Shaping a nanobody against a Brevundimonas DUF3108 protein

A lone tryptophan sits in a helix at this binding site, in the company of phenylalanines, tyrosines, aspartates and arginines. The site belongs to our target, a DUF3108 domain-containing protein from Brevundimonas, and the binder is a 124-residue nanobody. Every structure here is a prediction, and every verdict on binding is computed from those structures rather than measured.

Target sequence: MDTVLTAYLALTFGLIGATEARSDPDGSRLTAGETCYAVEVNGQVLGATRQVVREIEHEGRRAWRIEIHQRLPAMQFEVRDAFLVDRGDLGAIRYESDREASARAPAQSIRISYGEDYLSGSKTVGETVTPIEARLEGSVLEGNLWGLTFSGLDLREGVRHTLPFWHYDKGFGQFSVAVVGDRALETPSGLVDAWILEAGDGSGRTTTYLIAKDDHAELGYSAGPFVQRLGGDCSGFSRSHPELVR

Starting nanobody: AVQLQASGGGFVQPGGSLRLSCAASGFLDSLDAMGWFRQAPGKEREFVSYIFWAIPIPYYADSVKGRFTISRDNSKNTVYLQMNSLRAEDTATYYCAKRGFNVRFGFGGDYDYWGQGTQVTVSS

Computed backbone of the complex, before any changes:
């Protein structure tokens, strides 16, 4: 536990006196399956997110393979992300991201392998390749994996978590997650009791997540104009990201 | 790199109107939004408004909703902020910014970029 950082964050975000939970996520709380979310912008459905979670064995380790494919055609946005994380603590093993070119921006790809004491990879924008390297002092979370990471948390009324991550643009950071309430949520499959989480990365911005109480399923999020909710249409989505299958 | 140039500030009486402009140089991503933040002396910088570059979907802070209108002209790489019914509390330096969004999480995947500010003063 980082007592100095915790005290600073508490003063910055009003966390003085809050109970801090110091725990890794528990990957056993994740469930294999496929989910399709609608993506709304200012109340208008503009796209969808297809999320696929599978348990695999990777080089002798049990792991979750997570694919997240998002398409917002009106915004000329399409990205395919693939994550390989430890089955036990969700520690990052590999991250791959391919964002389609648009009329105004070239394609972008990210490839990162997380080793025991070092991570390495690259970011490609158009034809320009930039290396990514950093020293690790143990396992870190993938900074681009939010909702499913939070599904692995011990969630109770009033609990708070601080979790270290690595992000290709931000470097090292921390998720700051607080359970701020609960509500019943209407979903396509009926009424679901959900925890309400406020999550941030120290930038001062927060995202509200809804996580099912019973099975910790990620039900959706809201952040500014963006809402992701169950009940999307993924009928036109392509097959899995082939490179991560290794 | 994106460079942002804000202009159009000035002195105006309460109830008056001003129109701010922000021109961008460089490439704008499809998920980028451009918009405005403001900072009064001795106060924190606060969000005012943004509009998505790829489609005209605006977003407003509650304090300005109904009074301010953001718009864009893609042919000029420019966003505008029409400020009507101005009040003394709207007095601030207004900053143009570019903000990235990550639709998977709602946070921007890229850094915010800031232009120079332009002063708006609302006083009798």
């Amino acid at each position: 536990m980082d007592t100095v950082l915790t005290a600073y964050l508490a003063l910055t975000f009003g966390l003085i006196g809050a109970t801090e939970a110091r725990s890794d996520p528990d990957g056993s709380r994740l469930t294999a399956g496929e989910t399709c979310y609608a993506v709304e912008v200012n109340g208008q459905v503009l796209g969808a997110t297809r999320q696929v979670v599978r348990e695999i064995e990777h080089e002798g380790r049990r792991a979750w393979r997570i694919e997240i494919h998002q398409r917002l055609p009106a915004m000329q946005f399409e990205v395919r992300d693939a994550f390989l994380v430890d089955r036990g603590d969700l520690g990052a093993i590999r991250y791959e991201s391919d964002r389609e070119a648009s009329a105004r921006a070239p394609a972008q790809s990210i490839r990162i392998s997380y080793g025991e004491d070092y991570l390495s990879g690259s970011k490609t924008v158009g034809e320009t390749v930039t290396p990514i390297e950093a020293r690790l002092e143990g396992s870190v979370l993938e900074g681009n994996l939010w909702g499913l990471t939070f599904s692995g948390l011990d969630l109770r009324e009033g609990v708070r978590h601080t979790l270290p991550f690595w992000h290709y643009d931000k470097g090292f950071g921390q998720f700051s997650v607080a359970v701020v309430g609960d509500r019943a949520l209407e979903t396509p499959s009926g009424l679901v009791d959900a925890w309400i989480l406020e999550a941030g990365d120290g930038s001062g911005r927060t995202t509200t997540y809804l996580i099912a109480k019973d099975d910790h399923a990620e039900l959706g999020y809201s952040a500014g104009p963006f809402v992701q909710r169950l009940g999307g249409d993924c009928s036109g989505f392509s097959r899995s990201h082939p490179e991560l299958v290794r | 790199a994106v460079q942002l140039q804000a202009s159009g500030g000035g002195f105006v009486q309460p109830g008056g109107s001003l129109r701010l402009s922000c021109a961008a140089s460089g490439f704008l991503d499809s998920l980028d939004a451009m918009g405005w933040f403001r900072q009064a002396p001795g106060k924190e910088r606060e969000f005012v408004s943004y509009i998505f570059w790829a489609i005209p979907i605006p977003y407003y802070a509650d304090s300005v909703k109904g009074r301010f209108t953001i718009s864009r002209d893609n042919s000029k790489n420019t966003v505008y902020l029409q400020m009507n019914s101005l009040r003394a509390e709207d007095t601030a330096t207004y900053y143009c910014a570019k903000r990235g969004f990550n639709v998977r999480f709602g946070f921007g995947g890229d850094y915010d970029y800031w232009g120079q500010g332009t002063q708006v003063t609302v006083s009798s």

Numbering runs sequentially along each chain, without an antibody scheme. At the start, the nanobody's CDR1 and CDR2 loops meet the region around target Met75, while CDR3 reaches target Asp81, Trp146 and Arg205. All swaps are in the nanobody, and each variant is compared with the reference, the best design so far.

Problem: What does p.Phe52Ser do in CDR2?

Solution: It is predicted to impair binding. Binder Phe52 rests against target Val41, Met75, Pro225 and Phe226, whereas the serine variant cannot be placed reliably. A small polar side chain probably leaves this greasy patch uncovered.

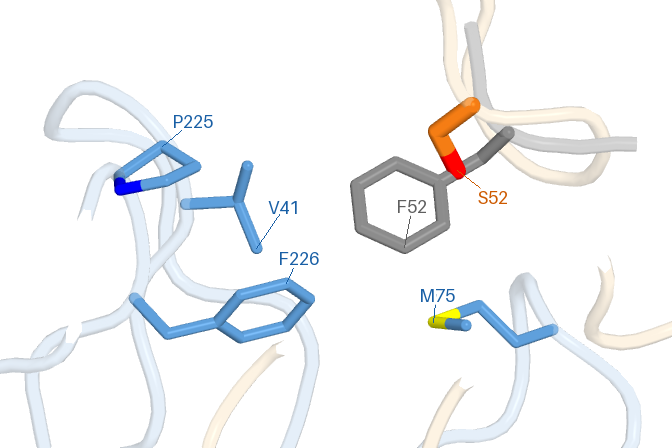
The p.Phe52Ser swap, old side chain gray and new orange, with target Val41, Met75, Pro225 and Phe226 in blue. In every panel, a dashed line is a polar contact in that particular model; the text follows the consensus of the predictions, so the two can differ.

Problem: Does p.Ile55Leu, also in CDR2, matter?

Solution: It is predicted to be harmless, and the reference stands. Isoleucine touches target Ala74 and Met75, while the equally oily leucine keeps only Ala74.

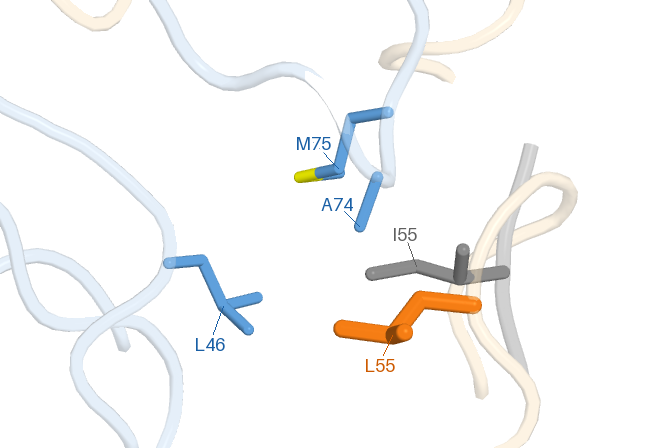
The p.Ile55Leu swap beside target Leu46, Ala74 and Met75.

Problem: How do p.Asp29Trp and p.Ser30Asn fare in CDR1?

Solution: Predicted binding is about the same, so neither is kept. Tryptophan trades a salt bridge to target Arg99 for packing against it and residues including target Ala105 and Pro106. Asparagine preserves serine's hydrogen bonds to the target backbone and also bonds to target Ser102. Lost packing in CDR2 may offset these gains.

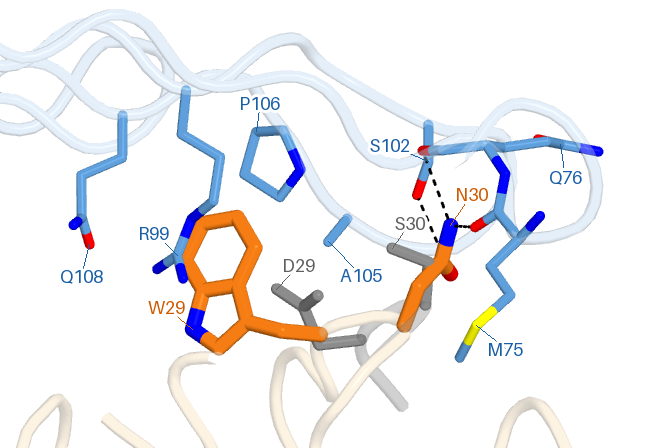
The p.Asp29Trp and p.Ser30Asn swaps near target Met75, Gln76, Arg99 and Ser102.

Problem: What about p.Pro58Leu in CDR2 with p.Arg104Gln in CDR3?

Solution: The pair is computed to be unfavorable. Binder Pro58 has no lasting target contact, but binder Arg104 forms a salt bridge with target Asp81 and a hydrogen bond with Asn144. The variant yields no dependable structure, and neither swap can be blamed alone.

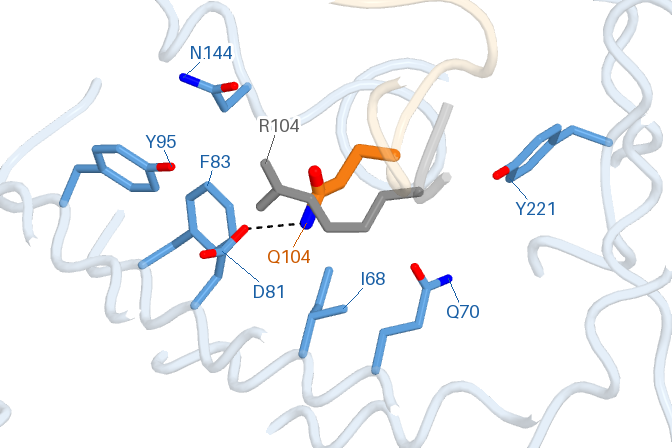
The p.Arg104Gln swap near target Asp81 and Asn144.

Problem: What follows from p.Ser30Leu in CDR1 with p.Val103Ala in CDR3?

Solution: This variant is predicted to bind more weakly, and its placement is uncertain. Leucine cannot copy serine's hydrogen bonds to the backbone of target Met75 and Gln76, and alanine offers less surface than valine to target Phe77 and Phe226. Either swap could be responsible.

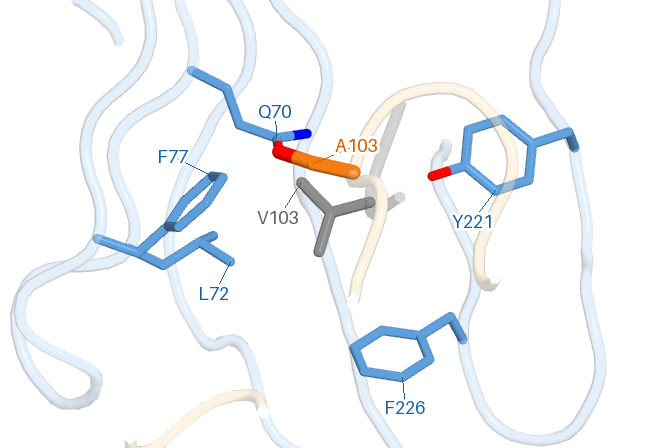
The p.Val103Ala swap near target Leu72, Phe77 and Phe226.

Problem: How does CDR2 take p.Ile57Trp?

Solution: The swap is computed to be neutral and is dropped. Tryptophan leans on target Val41, Asn42 and Gln44, which isoleucine only grazes. However, other CDR2 packing is lost, as is the salt bridge from binder Asp112 to target Arg205.

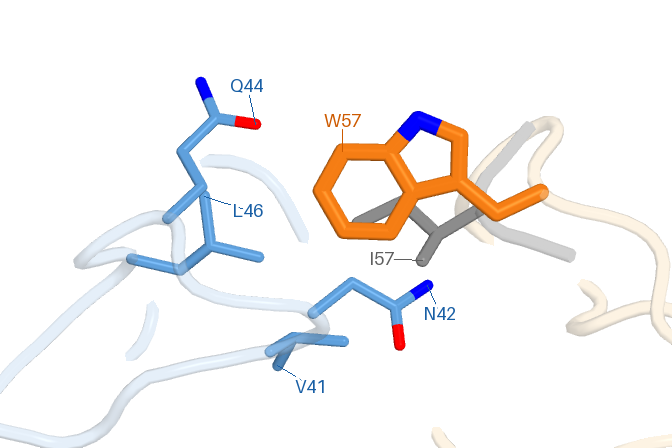
The p.Ile57Trp swap beside target Val41, Asn42 and Gln44.

Problem: What does p.Val103Leu do in CDR3?

Solution: It is predicted to improve binding, and the variant becomes the reference. Leucine keeps the backbone hydrogen bonds to target Gln70 and Tyr221 and the contact with Phe77 and Phe226, and also reaches target Leu72. It plausibly fills this hydrophobic pocket better. Binder Arg99 also no longer lies near the like-charged target Arg205.

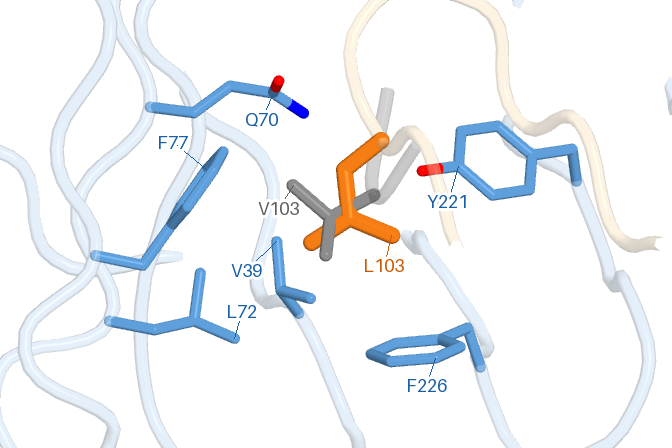
The p.Val103Leu swap among target Gln70, Leu72, Phe77, Tyr221 and Phe226.

Problem: What about p.Ile57Asn in CDR2 with p.Arg104Phe in CDR3?

Solution: Together they are predicted to destabilize the complex. In the reference, the isoleucine touches target Asn42 and the arginine pairs with target Asp81. Phenylalanine may be a poor neighbor for that acid, but with a paired swap and no trustworthy model, this is a guess.

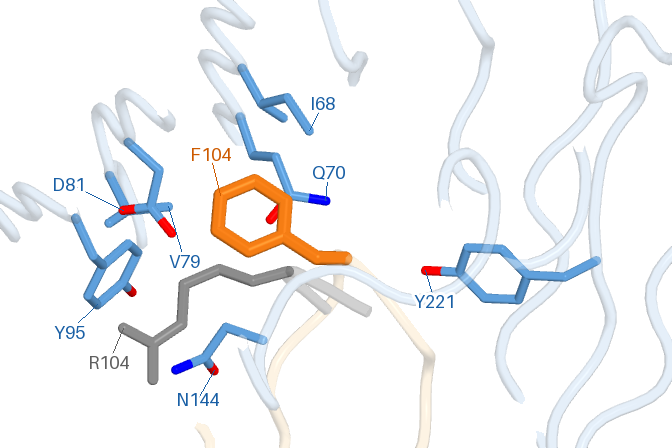
The p.Arg104Phe swap near target Ile68, Asp81 and Asn144.

Problem: How do p.Leu31Tyr in CDR1 and p.Tyr50Ser in CDR2 fare?

Solution: Predicted binding hardly changes, and neither is retained. Leucine lies against target Met75 and Phe77; the new tyrosine keeps Phe77, extends to target Arg99, Arg104 and Ala105, and adds hydrogen bonds. Position 50 loses its hydrogen bond to target Asn42. The nanobody shifts, gaining contact with target Arg104 but giving up packing on Pro225.

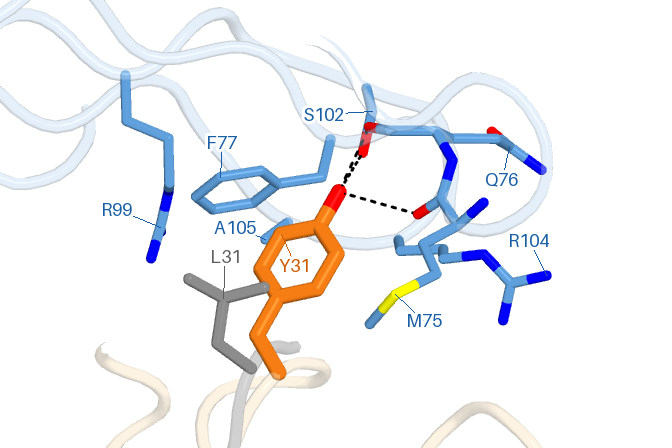
The p.Leu31Tyr swap, with the old binder laid onto the new pose, near target Met75, Phe77 and Arg104.

Problem: Does p.Pro56Asp in CDR2 matter?

Solution: It is predicted to be helpful and joins the reference. Neither residue makes steady contact with the target, so the contacts do not explain the gain.

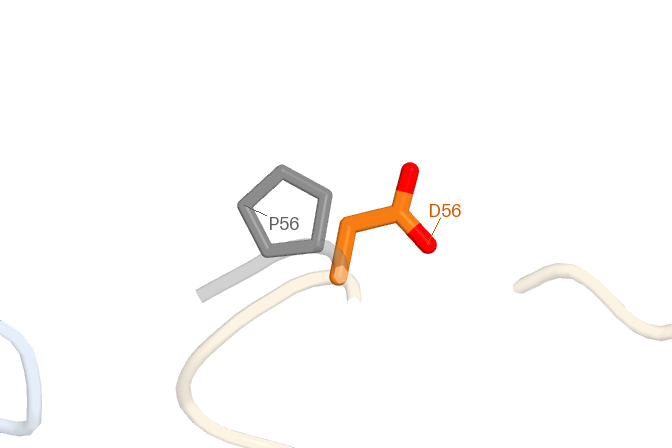
The p.Pro56Asp swap, with no target residue close enough to draw.

Problem: What does p.Asp110Glu do in CDR3?

Solution: It is computed to be neutral and is set aside. Aspartate forms a salt bridge with target Arg205, which glutamate merely brushes, suggesting that the bridge adds little.

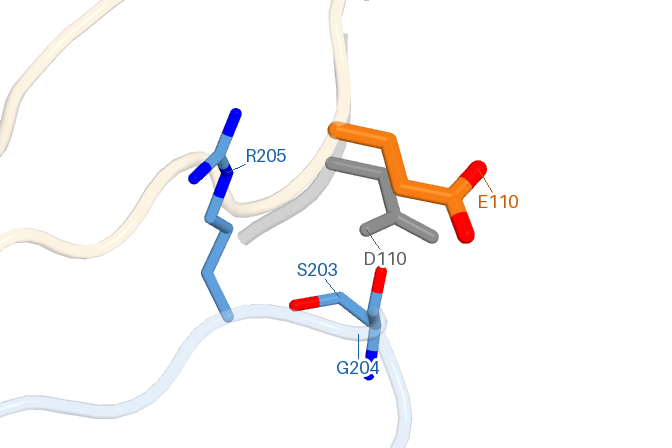
The p.Asp110Glu swap beside target Ser203, Gly204 and Arg205.

Problem: How does CDR3 take p.Phe107Ile?

Solution: The swap is predicted to be harmless, leaving the reference unchanged. Both side chains only skim the surface around target Thr207 and Ala223.

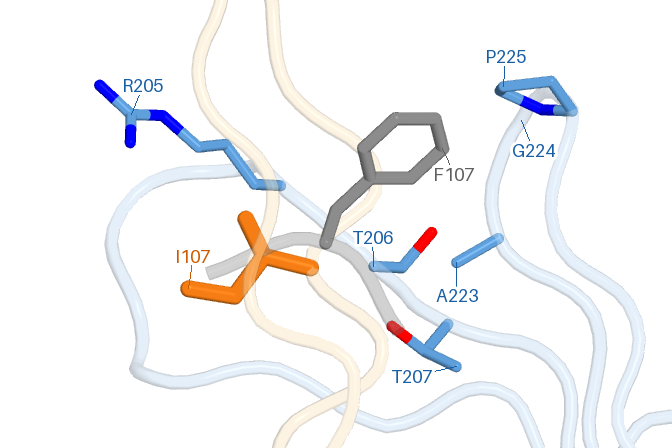
The p.Phe107Ile swap near target Arg205, Thr207 and Ala223.

Problem: What if p.Gly106Pro accompanies p.Phe107Ile?

Solution: This variant is predicted to bind more tightly, and both swaps carry forward. Where glycine hardly makes contact, proline nestles against target Thr207, Tyr209 and Tyr221. The isoleucine now meets target Gly200 and Asp201, and binder Phe105 gains target Phe165, though binder Leu103 loses some packing. Since isoleucine alone is neutral, proline seems to make the difference, alone or with its neighbor, perhaps by stiffening the loop.

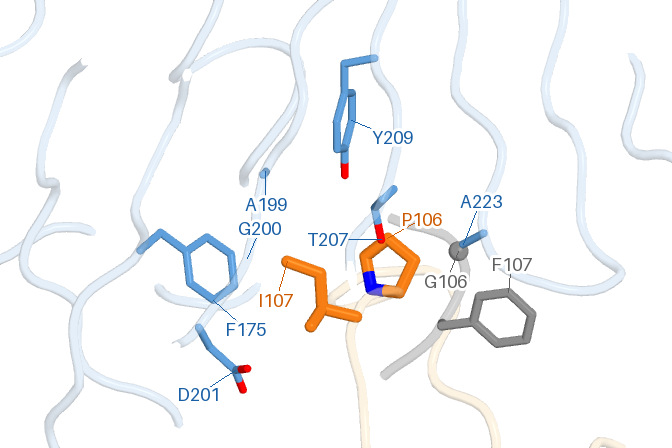
The p.Gly106Pro and p.Phe107Ile swaps near target Gly200, Asp201, Thr207 and Tyr209.

Problem: What about p.Phe27Tyr in CDR1 with p.Arg104Gln in CDR3?

Solution: Predicted binding stays level, and neither is kept. Either ring at position 27 just grazes target Arg104. The binder's own Arg104 lies against target Ile68, Asp81 and Asn144, while glutamine hydrogen-bonds to target Asp81, Tyr95 and Ser97. In this version of the loop, a neutral polar residue apparently suffices.

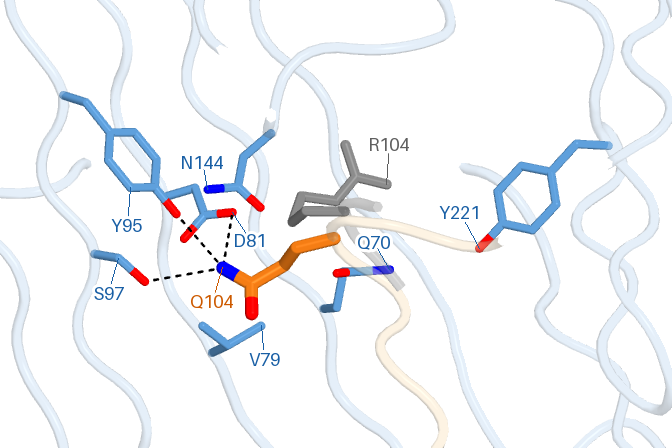
The p.Arg104Gln swap near target Asp81, Tyr95 and Ser97.

Problem: How does p.Asp110Glu fare in the altered CDR3?

Solution: It is again computed to be neutral, and the reference stands. Here both acids rest against target Arg205 and form a salt bridge with it.

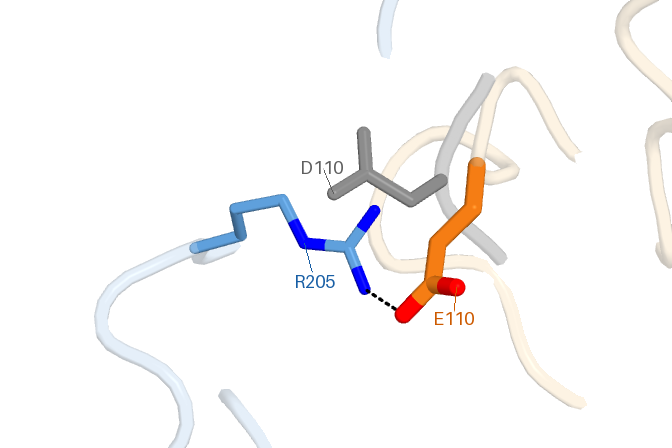
The p.Asp110Glu swap beside target Arg205.

Problem: What if p.Ser30Pro in CDR1 accompanies p.Asp110Glu?

Solution: The pair is predicted to stabilize the complex and enters the reference. Proline stays against target Phe77 but gives up serine's hydrogen bonds, while glutamate keeps the bridge to target Arg205. Nearby, binder Phe27 reaches target Ala105, and binder Leu28 forms a backbone hydrogen bond with target Arg104. Glutamate alone is neutral, so proline probably drives the gain, perhaps by reshaping CDR1.

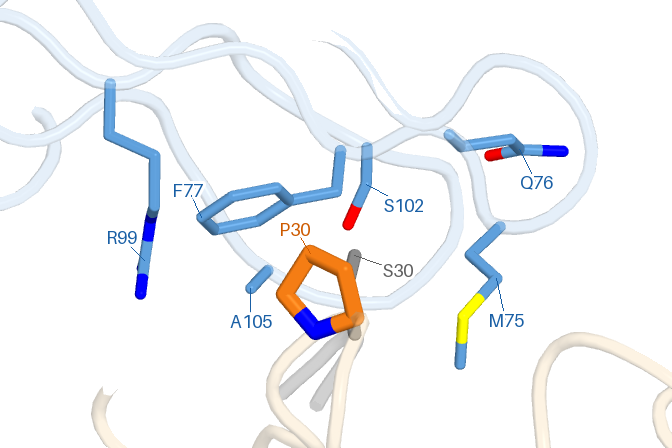
The p.Ser30Pro swap near target Met75, Gln76, Phe77 and Ala105.

Problem: What does p.Glu110Lys do in CDR3?

Solution: It is predicted to be harmless but is not adopted. Lysine still touches target Arg205, though the salt bridge disappears, along with a backbone hydrogen bond from binder Ile107 to that arginine. Charge seems to matter little here.

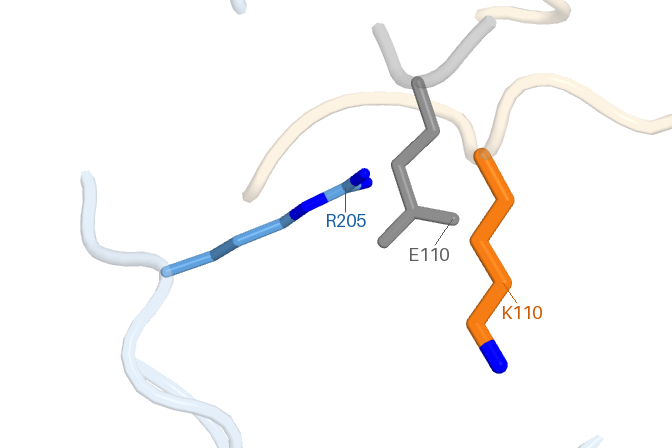
The p.Glu110Lys swap beside target Arg205.

The best design carries p.Ser30Pro, p.Pro56Asp, p.Val103Leu, p.Gly106Pro, p.Phe107Ile and p.Asp110Glu. It is predicted to bind far more tightly than the start, with a confidently modelled interface.

Final nanobody: AVQLQASGGGFVQPGGSLRLSCAASGFLDPLDAMGWFRQAPGKEREFVSYIFWAIDIPYYADSVKGRFTISRDNSKNTVYLQMNSLRAEDTATYYCAKRGFNLRFPIGGEYDYWGQGTQVTVSS

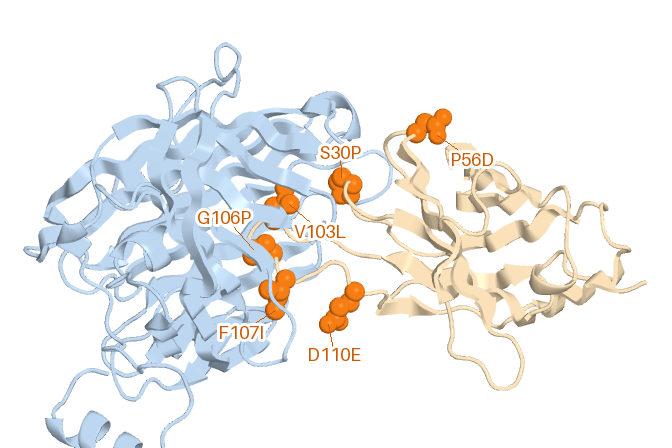
The final complex, target pale blue and binder pale orange, with side chains that differ from the start as orange spheres.

For this target, the predictions favor a largely hydrophobic CDR3 tip. Binder Leu103 meets target Phe226, while binder Phe105, Pro106 and Ile107 gather around target Trp146. Binder position 104 faces target Asp81 and appears to suit a hydrogen-bond donor, either arginine or, in the remodelled loop, glutamine.

Elsewhere in the binder, they favor phenylalanine at 52 over the target's Met75 and Phe226 patch, proline at 30 and, for unclear reasons, aspartate at 56. Positions 55 and 110 tolerate the swaps tried, and bigger rings at 29, 31 and 57 bring no predicted gain. The clearest thing to avoid is a small polar residue at 52. Alanine at 103 and phenylalanine at 104 are also suspect, though each appears only in a paired swap.